Reading the interface of a minibinder against a ribonucleotide reductase activating protein

The starting design is a 68-residue minibinder that lays a strand and a helix against the anaerobic ribonucleoside-triphosphate reductase activating protein from Corynebacterium.

Target, possibly one domain of the protein: REGLLDAVVFSGGEPTMHRGLPVVIREVRRRFLALGVGLHTCGYLPSRIHELVDDPTSRPDWVGLDVKALPETLPGVVGCTPAGARNAWESLNFLAEASAAGLLELQVRTTVWHGGILEEQLPRLQEEVASRGLDLVIQWAHDVDSDGHYVGV

Starting binder: LEFKLNEEWAKDLSSKGKKGLRAVLNVPVDGDDELEIEIFFSPEQTKEQTERIVKTIREILEEAAKNQ

Folding the sequences together gives this model.
Amino acid sequence: REGLLDAVVFSGGEPTMHRGLPVVIREVRRRFLALGVGLHTCGYLPSRIHELVDDPTSRPDWVGLDVKALPETLPGVVGCTPAGARNAWESLNFLAEASAAGLLELQVRTTVWHGGILEEQLPRLQEEVASRGLDLVIQWAHDVDSDGHYVGV
Amino acid sequence: LEFKLNEEWAKDLSSKGKKGLRAVLNVPVDGDDELEIEIFFSPEQTKEQTERIVKTIREILEEAAKNQ
């Protein structure tokens, strides 16, 4: 009955907020052979991301990074501070380097609704992600989300 | 803890458009926060095997949350 479990993806809230996350990753890898470990994050805590990635025993195999806007736009979109915006883009830079080094697979994605600053900036966001060797995955928000938020965080 | 057992398309670089069981496990941590974990199973396993694995992962998470 080998291969009963294909992958575990840490998501919800912001998984990097939880100091126990490295321990959990190591324990699930110990209990399940050949387990894929994924992480969904917005990247607001780059020190936690460094901690996970720098130690092979806690490094995810796959990271889905949500980049919601360019650094200058991000505070207005998500309500973070300018420091929070810099943190998110620091995480993008670090994860892009880790991916280029072959340490993990990285998918950068953004959620966009029609008719607004995010749609207007999308070509620039695509360029910034492409300059780091990655292809931006675009997720279009449905009209049913009348708040214009894709927020899972 | 609550579990959602359903088939779902998984989106990540190591998962494709798979059909199988997907469980979502929410573990309370300090304060009002929850850690959410998506678990993806081989489509050939039974629901009983899936439930055992989910129980094991839940125990790991709960122990880790207590020891933060």
């Amino acid at each position: 009955r080998e291969g009963l479990l294909d992958a575990v993806v840490f998501s919800g809230g912001e998984p990097t907020m939880h100091r126990g996350l490295p321990v959990v990753i190591r324990e699930v890898r110990r209990r399940f052979l050949a387990l894929g470990v994924g992480l969904h994050t917005c990247g607001y805590l780059p020190s936690r991301i460094h901690e996970l990635v720098d130690d092979p025993t806690s490094r995810p195999d796959w990271v889905g990074l949500d980049v919601k806007a360019l650094p200058e736009t991000l505070p207005g979109v998500v309500g973070c501070t300018p420091a929070g915006a810099r943190n998110a883009w620091e995480s993008l830079n670090f994860l892009a380097e880790a991916s280029a080094a072959g340490l993990l697979e990285l998918q950068v994605r953004t959620t966009v609704w029609h008719g607004g600053i995010l749609e207007e900036q999308l070509p620039r966001l695509q360029e910034e992600v492409a300059s780091r060797g990655l292809d931006l995955v675009i997720q279009w928000a449905h009209d049913v989300d009348s708040d214009g938020h894709y927020v899972g965080v | 803890l609550e579990f959602k057992l359903n088939e779902e398309w998984a989106k990540d670089l190591s998962s494709k458009g798979k059909k199988g069981l997907r469980a979502v496990l929410n573990v309370p941590v300090d304060g009002d926060d929850e850690l959410e974990i998506e678990i993806f199973f081989s489509p050939e396993q039974t629901k009983e095997q899936t439930e055992r694995i989910v129980k094991t992962i839940r125990e790991i998470l709960e122990e880790a949350a207590k020891n933060q």

The binder's third strand pairs with the target through backbone hydrogen bonds, from Glu36, Glu38 and Phe40 to the target's Ser11, Val9, Ala7 and Asp6. Alongside, the binder's helix rests Ile53, Thr56, Ile57, Ile60 and Leu61 on a surface formed by the target's Leu5, Val24, Glu27, Val28, Arg31 and Phe32.

All structures here are predicted, and each outcome comes from comparing computed interfaces, not from measurement. Each trial modifies the parent, the best design up to that point. Swapped residues always belong to the binder, and the residues they touch to the target.

Trial 1 swaps phenylalanine 41 to methionine, on the third strand, where the ring lies against Leu5. The modelled interface improves, and the variant becomes the parent. The pose shifts, and Met41 only grazes Leu4, Leu5 and Asp6. Contacts alone do not explain the gain, though a flexible side chain may let the strand settle more easily.

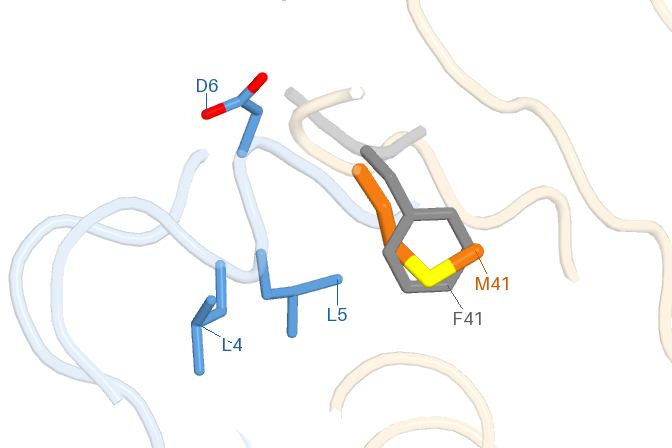
Phenylalanine 41 to methionine near the target's Leu4, Leu5 and Asp6, with the old side chain gray, the new one orange and target residues blue. Here and below, any dashes link polar atoms that lie close in one sampled model; the text counts only contacts that most of the models share.

Trial 2 changes glutamine 49 to valine, at a helix position that brushes Leu4. The variant comes out behind in the prediction and is dropped. It cannot be placed reliably on the target, so no contacts can be read. Valine's branch near the backbone suits helices poorly, which may contribute.

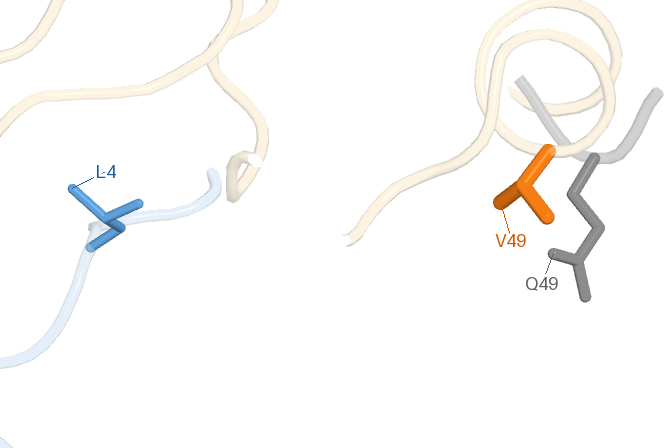
Glutamine 49 to valine, with the target's Leu4.

Trial 3 combines glutamine 45 to alanine with alanine 64 to isoleucine. Gln45 sits in a loop against Leu4, while Ala64, in the helix, scarcely reaches Gly20 and Val24. The pair is computed to be favorable and is carried forward. In a shifted pose, Ala45 still meets Leu4, Ile64 covers Val23 and Val24, and the binder's Met41 settles onto Leu4 and Leu5. Added hydrophobic burial is a plausible reason, but neither swap is tested alone.

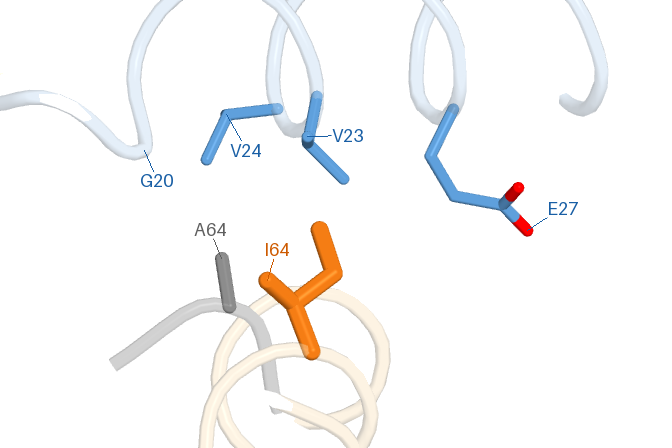
Alanine 64 to isoleucine, with the target's Gly20, Val23, Val24 and Glu27.

Trial 4 makes three strand swaps: aspartate 33 to valine, leucine 35 to glutamine and isoleucine 39 to glutamine. Asp33 rests on His18, Leu35 on Phe10, Pro15 and His18, and Ile39 lightly touches Leu5, Ala7 and Val8. The modelled interface deteriorates sharply, so the parent stays. No dependable pose emerges. Polar amides facing largely nonpolar groups are likely to be costly, because they give up water without finding new partners.

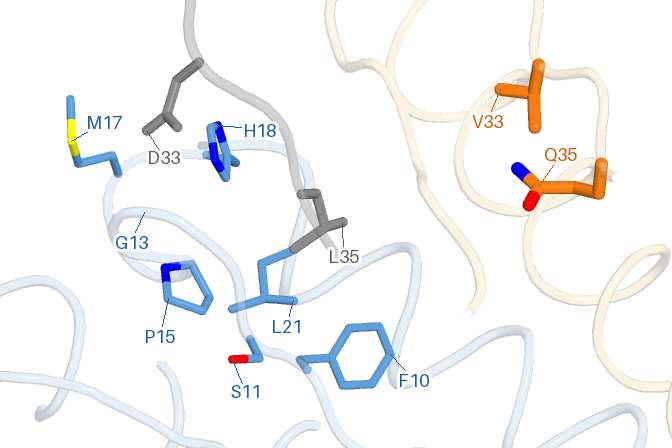
Leucine 35 to glutamine and aspartate 33 to valine, laid onto the parent's pose near the target's Phe10, Pro15 and His18.

Trial 5 pairs asparagine 6 to serine with isoleucine 37 to histidine. Asn6, in a loop, has no lasting contact, whereas Ile37 lies on Val8 and Phe10 from the strand. The combination is predicted to be severely damaging and is discarded. The binder's placement becomes uncertain. A polar ring on this hydrophobic patch is the likelier cause, although the swaps are not separated.

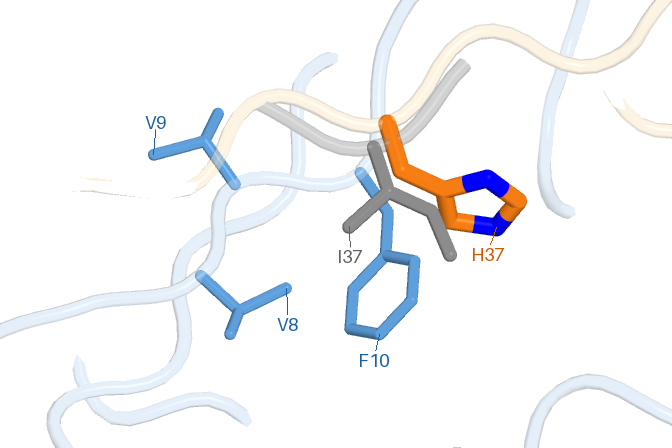
Isoleucine 37 to histidine, with the target's Val8, Val9 and Phe10.

Trial 6 takes aspartate 12 to glutamate, glutamate 44 to tyrosine and isoleucine 57 to tyrosine. Of the loop residues, Asp12 has no steady partner and Glu44 leans on Leu4; in the helix, Ile57 meets Phe32. This variant is expected to be a much weaker binder and is set aside. No trustworthy pose results. Either tyrosine could crowd the interface, particularly the one at 57 on the helix's packing face.

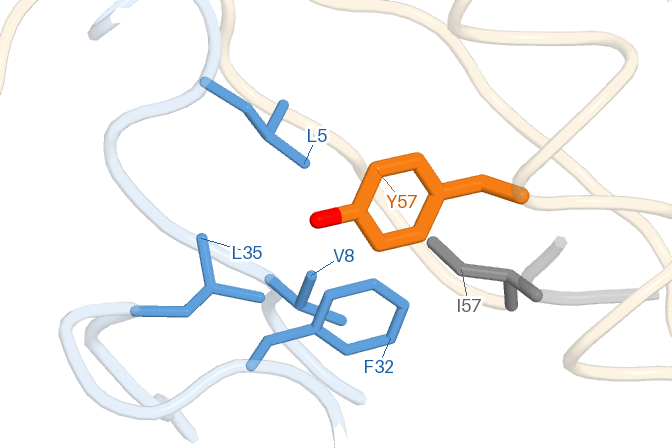
Isoleucine 57 to tyrosine, with the target's Leu5, Val8, Phe32 and Leu35.

Trial 7 swaps lysine 4 to tyrosine, lysine 16 to arginine and alanine 45 to isoleucine. Lys4, on the first strand, makes no regular contact, the loop residue Lys16 forms a salt bridge with Asp147, and Ala45 touches Leu4. The set is computed to be unfavorable and is not kept. Arg16 lies on Trp62 instead of forming the bridge, and Tyr4 finds no partner. Ile45 retains Leu4, but the binder's Met41 loses it. These losses may outweigh new contacts between the binder's Trp9 and the target's His40.

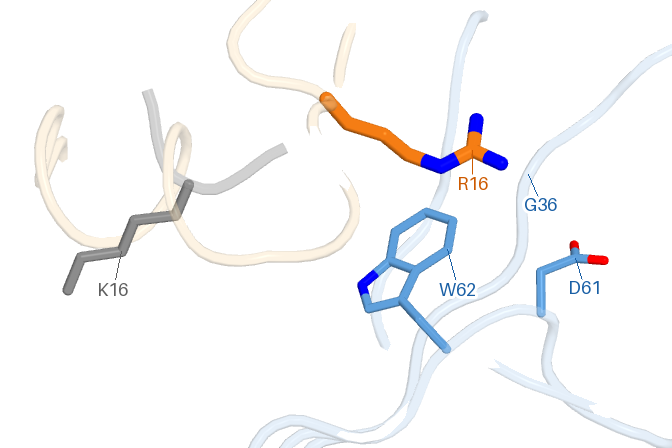
Lysine 16 to arginine, with the old binder laid onto the new pose near the target's Gly36, Asp61 and Trp62.

Trial 8 changes only leucine 35 to valine, at the strand position spanning Phe10, Pro15 and His18. The variant falls behind in the prediction, leaving the parent in place. The pose moves, and Val35 retains only His18. The shorter side chain apparently cannot reach across the patch, a loss that in this parent is not offset by the binder's Ile39 gaining Leu5 and Val8.

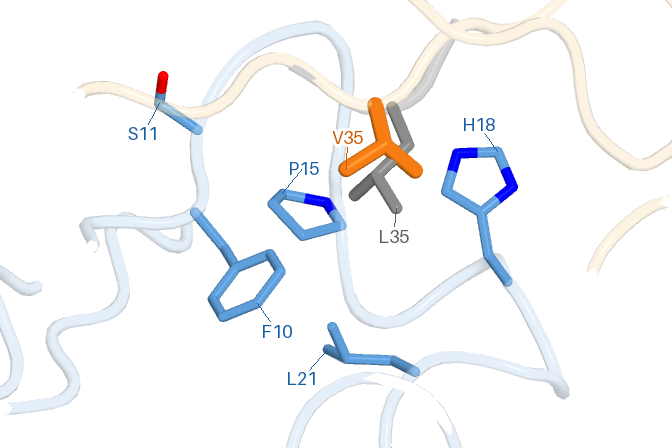
Leucine 35 to valine, with the target's Phe10, Ser11, Pro15, His18 and Leu21.

Trial 9 joins glutamate 34 to alanine with methionine 41 to tyrosine. On the strand, Glu34 skims Ser11, Gly12, Gly13 and His18, and Met41 sits on Leu4 and Leu5. The modelled interface deteriorates, and both swaps are dropped. Ala34 skims the same residues, but Tyr41 merely brushes Leu4 and Asp6. Together with trial 1, this suggests that a rigid ring fits here less well than methionine.

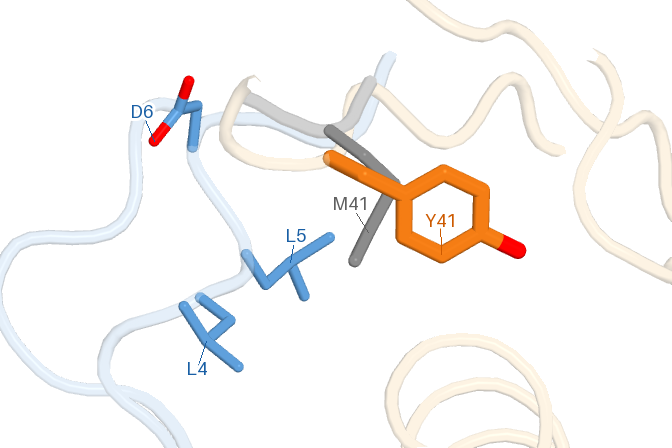
Methionine 41 to tyrosine, with the target's Leu4, Leu5 and Asp6.

Trial 10 introduces aspartate 12 to glutamine and phenylalanine 40 to valine. Asp12 has no steady contact; Phe40 makes backbone hydrogen bonds to Asp6 and Ala7 and covers Ala7 and Val9. A weaker binder is expected, so the parent stands. In the altered pose, Val40 keeps the backbone bonds and Ala7 but loses Val9, while Gln12 remains unengaged. The lost packing may matter, though the pair leaves the cause open.

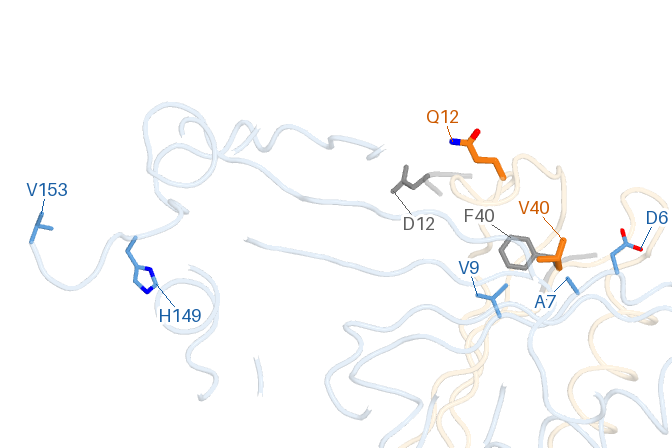
Phenylalanine 40 to valine and aspartate 12 to glutamine, with the target's Asp6, Ala7, Val9, His149 and Val153.

Trial 11 swaps alanine 10 to histidine, isoleucine 37 to valine and alanine 65 to leucine. Neither Ala10, in a loop, nor Ala65, late in the helix, holds a contact, and Ile37 rests on Val8 and Phe10. The trio is predicted to be advantageous and gives the new parent. His10 stays unengaged, Val37 keeps Phe10, and Leu65 reaches Gly20 and Val24. As the pose adjusts, the binder's Ile57 gains Leu5, and its Gln68 meets His18 and hydrogen bonds to the backbone of Arg19. A more fully seated helix may explain the gain, but the credit belongs to the set.

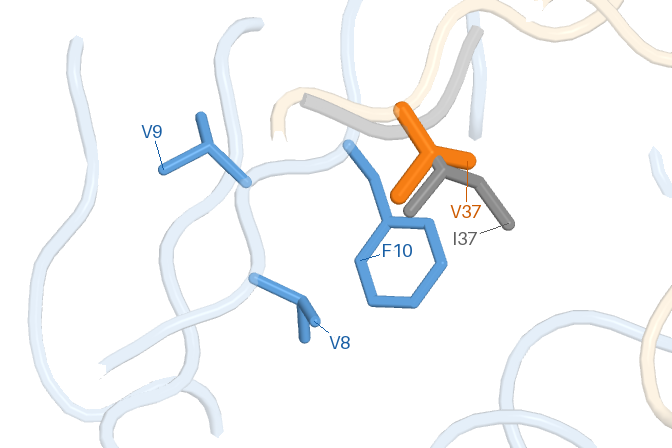
Isoleucine 37 to valine, with the target's Val8, Val9 and Phe10.

Trial 12 takes lysine 16 to glutamine, glutamate 36 to leucine and isoleucine 60 to methionine. In this parent Lys16 has no stable partner, Glu36 bonds to Ser11 through backbone and side chain, and Ile60 lies across Glu27, Val28 and Arg31. The swaps are predicted to be tolerated, with no clear gain, and the parent is retained. Leu36 keeps the backbone pairing and rests on Ser11 and Gly12, while Met60 covers what isoleucine did. Packing may substitute for the lost side-chain bond.

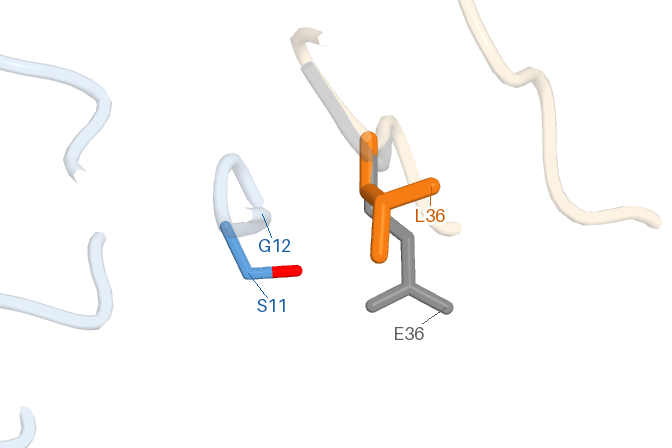
Glutamate 36 to leucine, with the target's Ser11 and Gly12.

Trial 13 repeats leucine 35 to valine in the current parent, where Leu35 still spans Phe10, Pro15 and His18. The prediction comes out about level, and leucine stays. Val35 again holds only His18, but the binder's Lys18 gains a salt bridge to Asp6 and its Glu36 a backbone bond to Gly12. These may compensate; the cost of a swap evidently depends on the surrounding design.

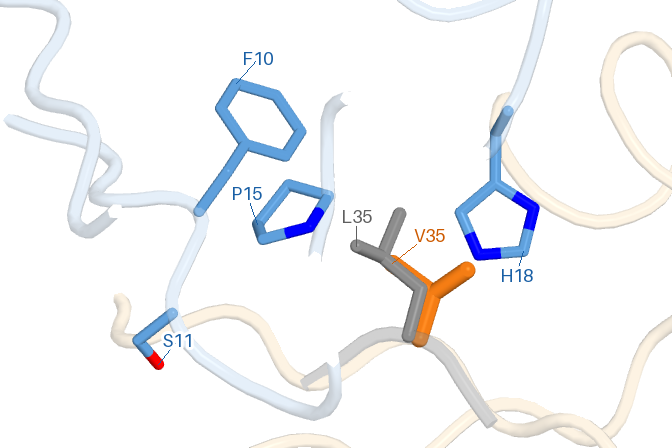
Leucine 35 to valine, with the target's Phe10, Ser11, Pro15 and His18.

Trial 14 alters neighbors in the helix, isoleucine 60 to valine and leucine 61 to phenylalanine. Ile60 covers Glu27, Val28 and Arg31, and Leu61 touches Val24. The pair is computed to be unfavorable and goes no further. Val60 loses Val28, while Phe61 reaches Phe10, Val24 and Val28. The binder's Thr56 leaves Phe32, and its Gln68 leaves His18 and Arg19, so the ring may gain local contacts by disturbing the rest of the helix.

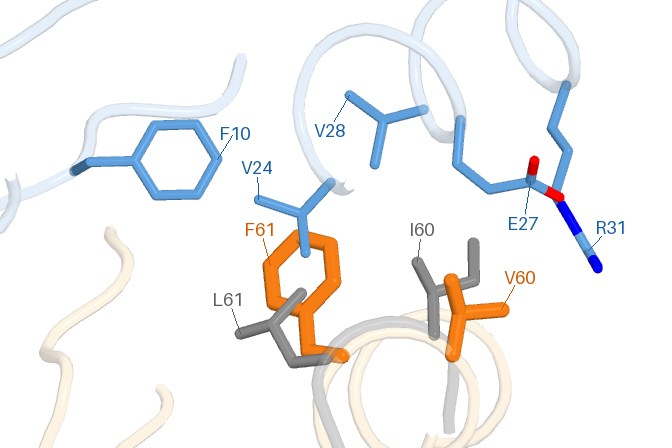
Isoleucine 60 to valine and leucine 61 to phenylalanine, with the target's Phe10, Val24, Glu27, Val28 and Arg31.

Trial 15 combines glutamate 36 to aspartate, valine 37 to alanine and leucine 61 to tyrosine. The old residues bond to Ser11, rest on Phe10 and touch Val24, respectively. The variant comes out far behind in the prediction and is discarded. Asp36 keeps the backbone pairing but not the side-chain bond, Ala37 loses Phe10, and Tyr61 lies on Phe10 and Val24. Trading a snug aliphatic pair for a small residue and a bulky polar ring probably fits this patch poorly.

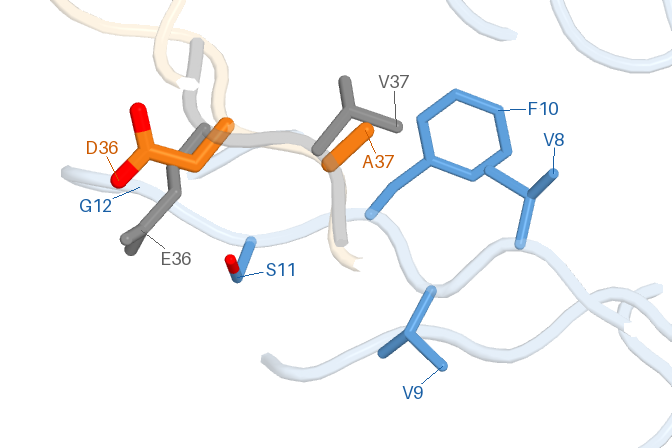
Glutamate 36 to aspartate and valine 37 to alanine, with the target's Val8 through Gly12.

Trial 16 swaps aspartate 33 to threonine, phenylalanine 40 to tyrosine and glutamine 68 to asparagine. Asp33 grazes Met17 and His18, Phe40 covers Ala7 and Val9, and the terminal Gln68 hydrogen bonds to His18 and the backbone of Arg19 and Gly20. The modelled interface is essentially unchanged, and the parent continues. Tyr40 reproduces phenylalanine's contacts, Thr33 brushes His18, and Asn68 simply rests on Gly20. The terminal hydrogen bonds seem dispensable, perhaps because water competes for them.

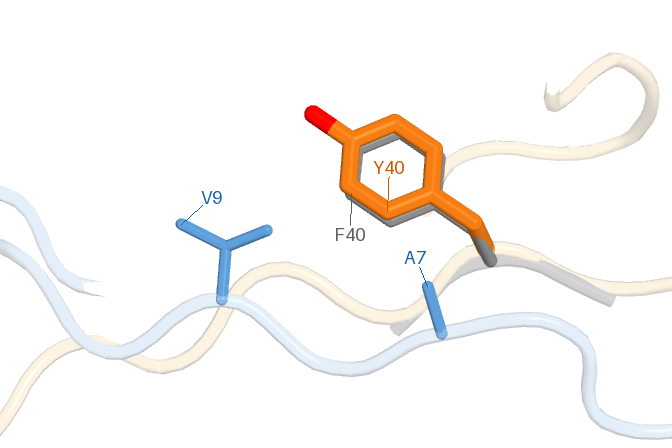
Phenylalanine 40 to tyrosine, with the target's Ala7 and Val9.

Trial 17 restores three starting residues: valine 37 to isoleucine, methionine 41 to phenylalanine and leucine 65 to alanine. Val37 touches Phe10, Met41 touches Leu4 and Leu5, and Leu65 touches Gly20 and Val24. The result is expected to be a far weaker binder and is dropped. Ile37 keeps Phe10, but Phe41 holds only Leu5 and Ala65 loses touch. The binder's Ile57, Ile60 and Ile64 also lose Leu5, Val28 and Glu27, respectively, suggesting a helix that sits less closely.

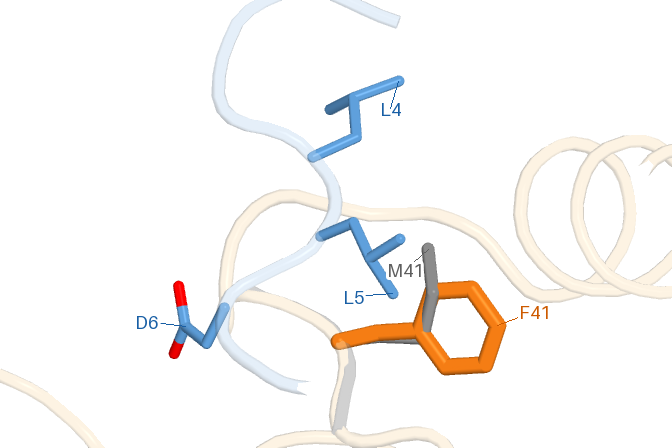
Methionine 41 to phenylalanine, with the target's Leu4, Leu5 and Asp6.

Trial 18 pairs glutamate 38 to arginine with phenylalanine 40 to valine. Glu38 bonds through its backbone to Val9, and Phe40 to Asp6 and Ala7, with its ring over Ala7 and Val9. The pair is computed to be roughly neutral and is not adopted. The backbone bonds survive, though Val40 again loses Val9. Strand pairing probably matters more here than the side chains, and the ring is not essential in every setting.

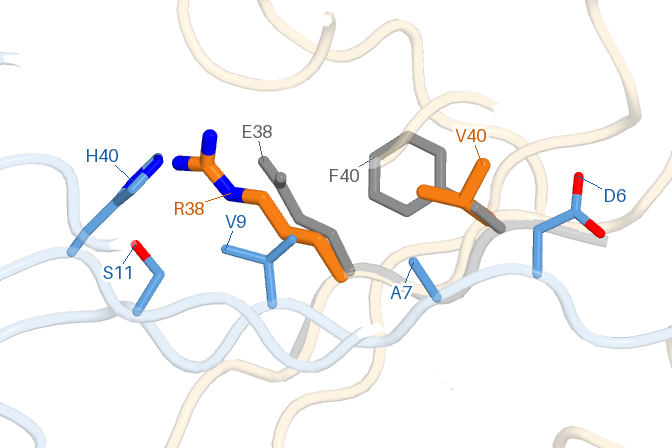
Phenylalanine 40 to valine and glutamate 38 to arginine, with the target's Asp6, Ala7, Val9, Ser11 and His40.

Trial 19 changes lysine 4 to threonine on the first strand, aspartate 12 to asparagine in a loop and arginine 52 to glutamate in the helix. None has a steady contact with the target. The variant comes out ahead in the prediction and is kept. The new residues make no steady contact either, so the interface offers no direct explanation; an effect on the binder's fold or overall charge is possible.

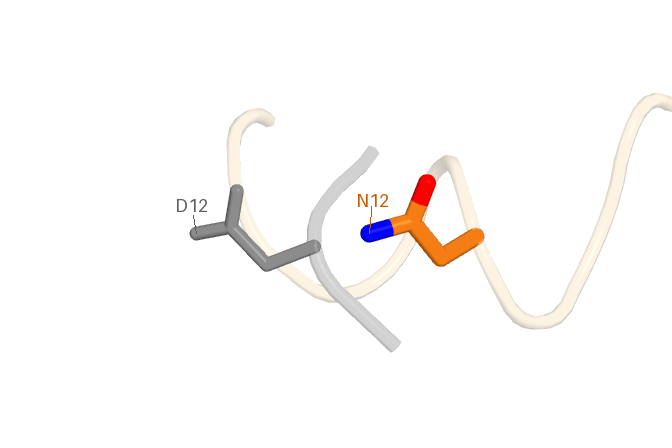
Aspartate 12 to asparagine, with the old binder laid onto the new pose and no target residue close enough to draw.

This design, carrying the swaps of trials 1, 3, 11 and 19, is the best overall. It comes out far ahead of the start in the prediction, with a confidently modelled interface.

Final binder: LEFTLNEEWHKNLSSKGKKGLRAVLNVPVDGDDELEVEIFMSPEATKEQTEEIVKTIREILEEILKNQ

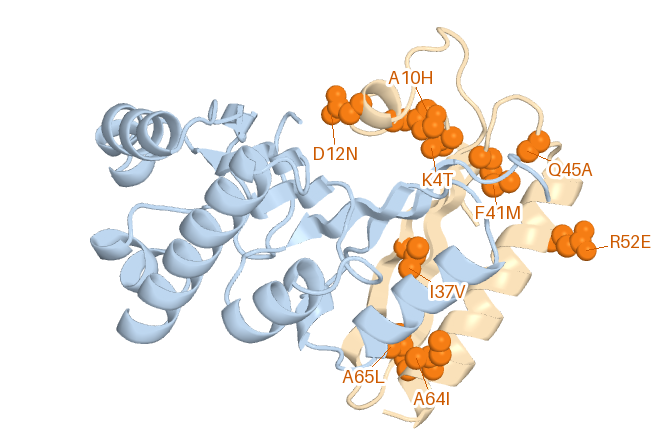
The final complex, with the target pale blue, the binder pale orange and side chains that differ from the start as orange spheres.

For this target, the predictions favor a paired strand with a hydrophobic helix beside it. Binder positions 36, 38 and 40 supply backbone hydrogen bonds to the target's Asp6, Ala7, Val9 and Ser11, and accept varied side chains in some combinations. The intervening positions appear more selective: leucine at 35 for the target's Phe10, Pro15 and His18, valine or isoleucine at 37 for Val8 and Phe10, and flexible methionine at 41 for Leu4 and Leu5.

Along the binder's helix, the favored design has isoleucines at 53 and 57 against the target's Leu5 and Phe32, isoleucine at 60 against Glu27, Val28 and Arg31, and Leu61, Ile64 and Leu65 around the target's Val24. The binder's Trp9 and Leu13 add packing on the target's Trp62.

The predictions disfavor valine at binder position 49 and aromatic rings at 41. They also disfavor variants with polar residues at 35, 37 or 39, alanine at 37, or rings at 57 or 61, although those swaps all come with others and their individual costs remain inferences.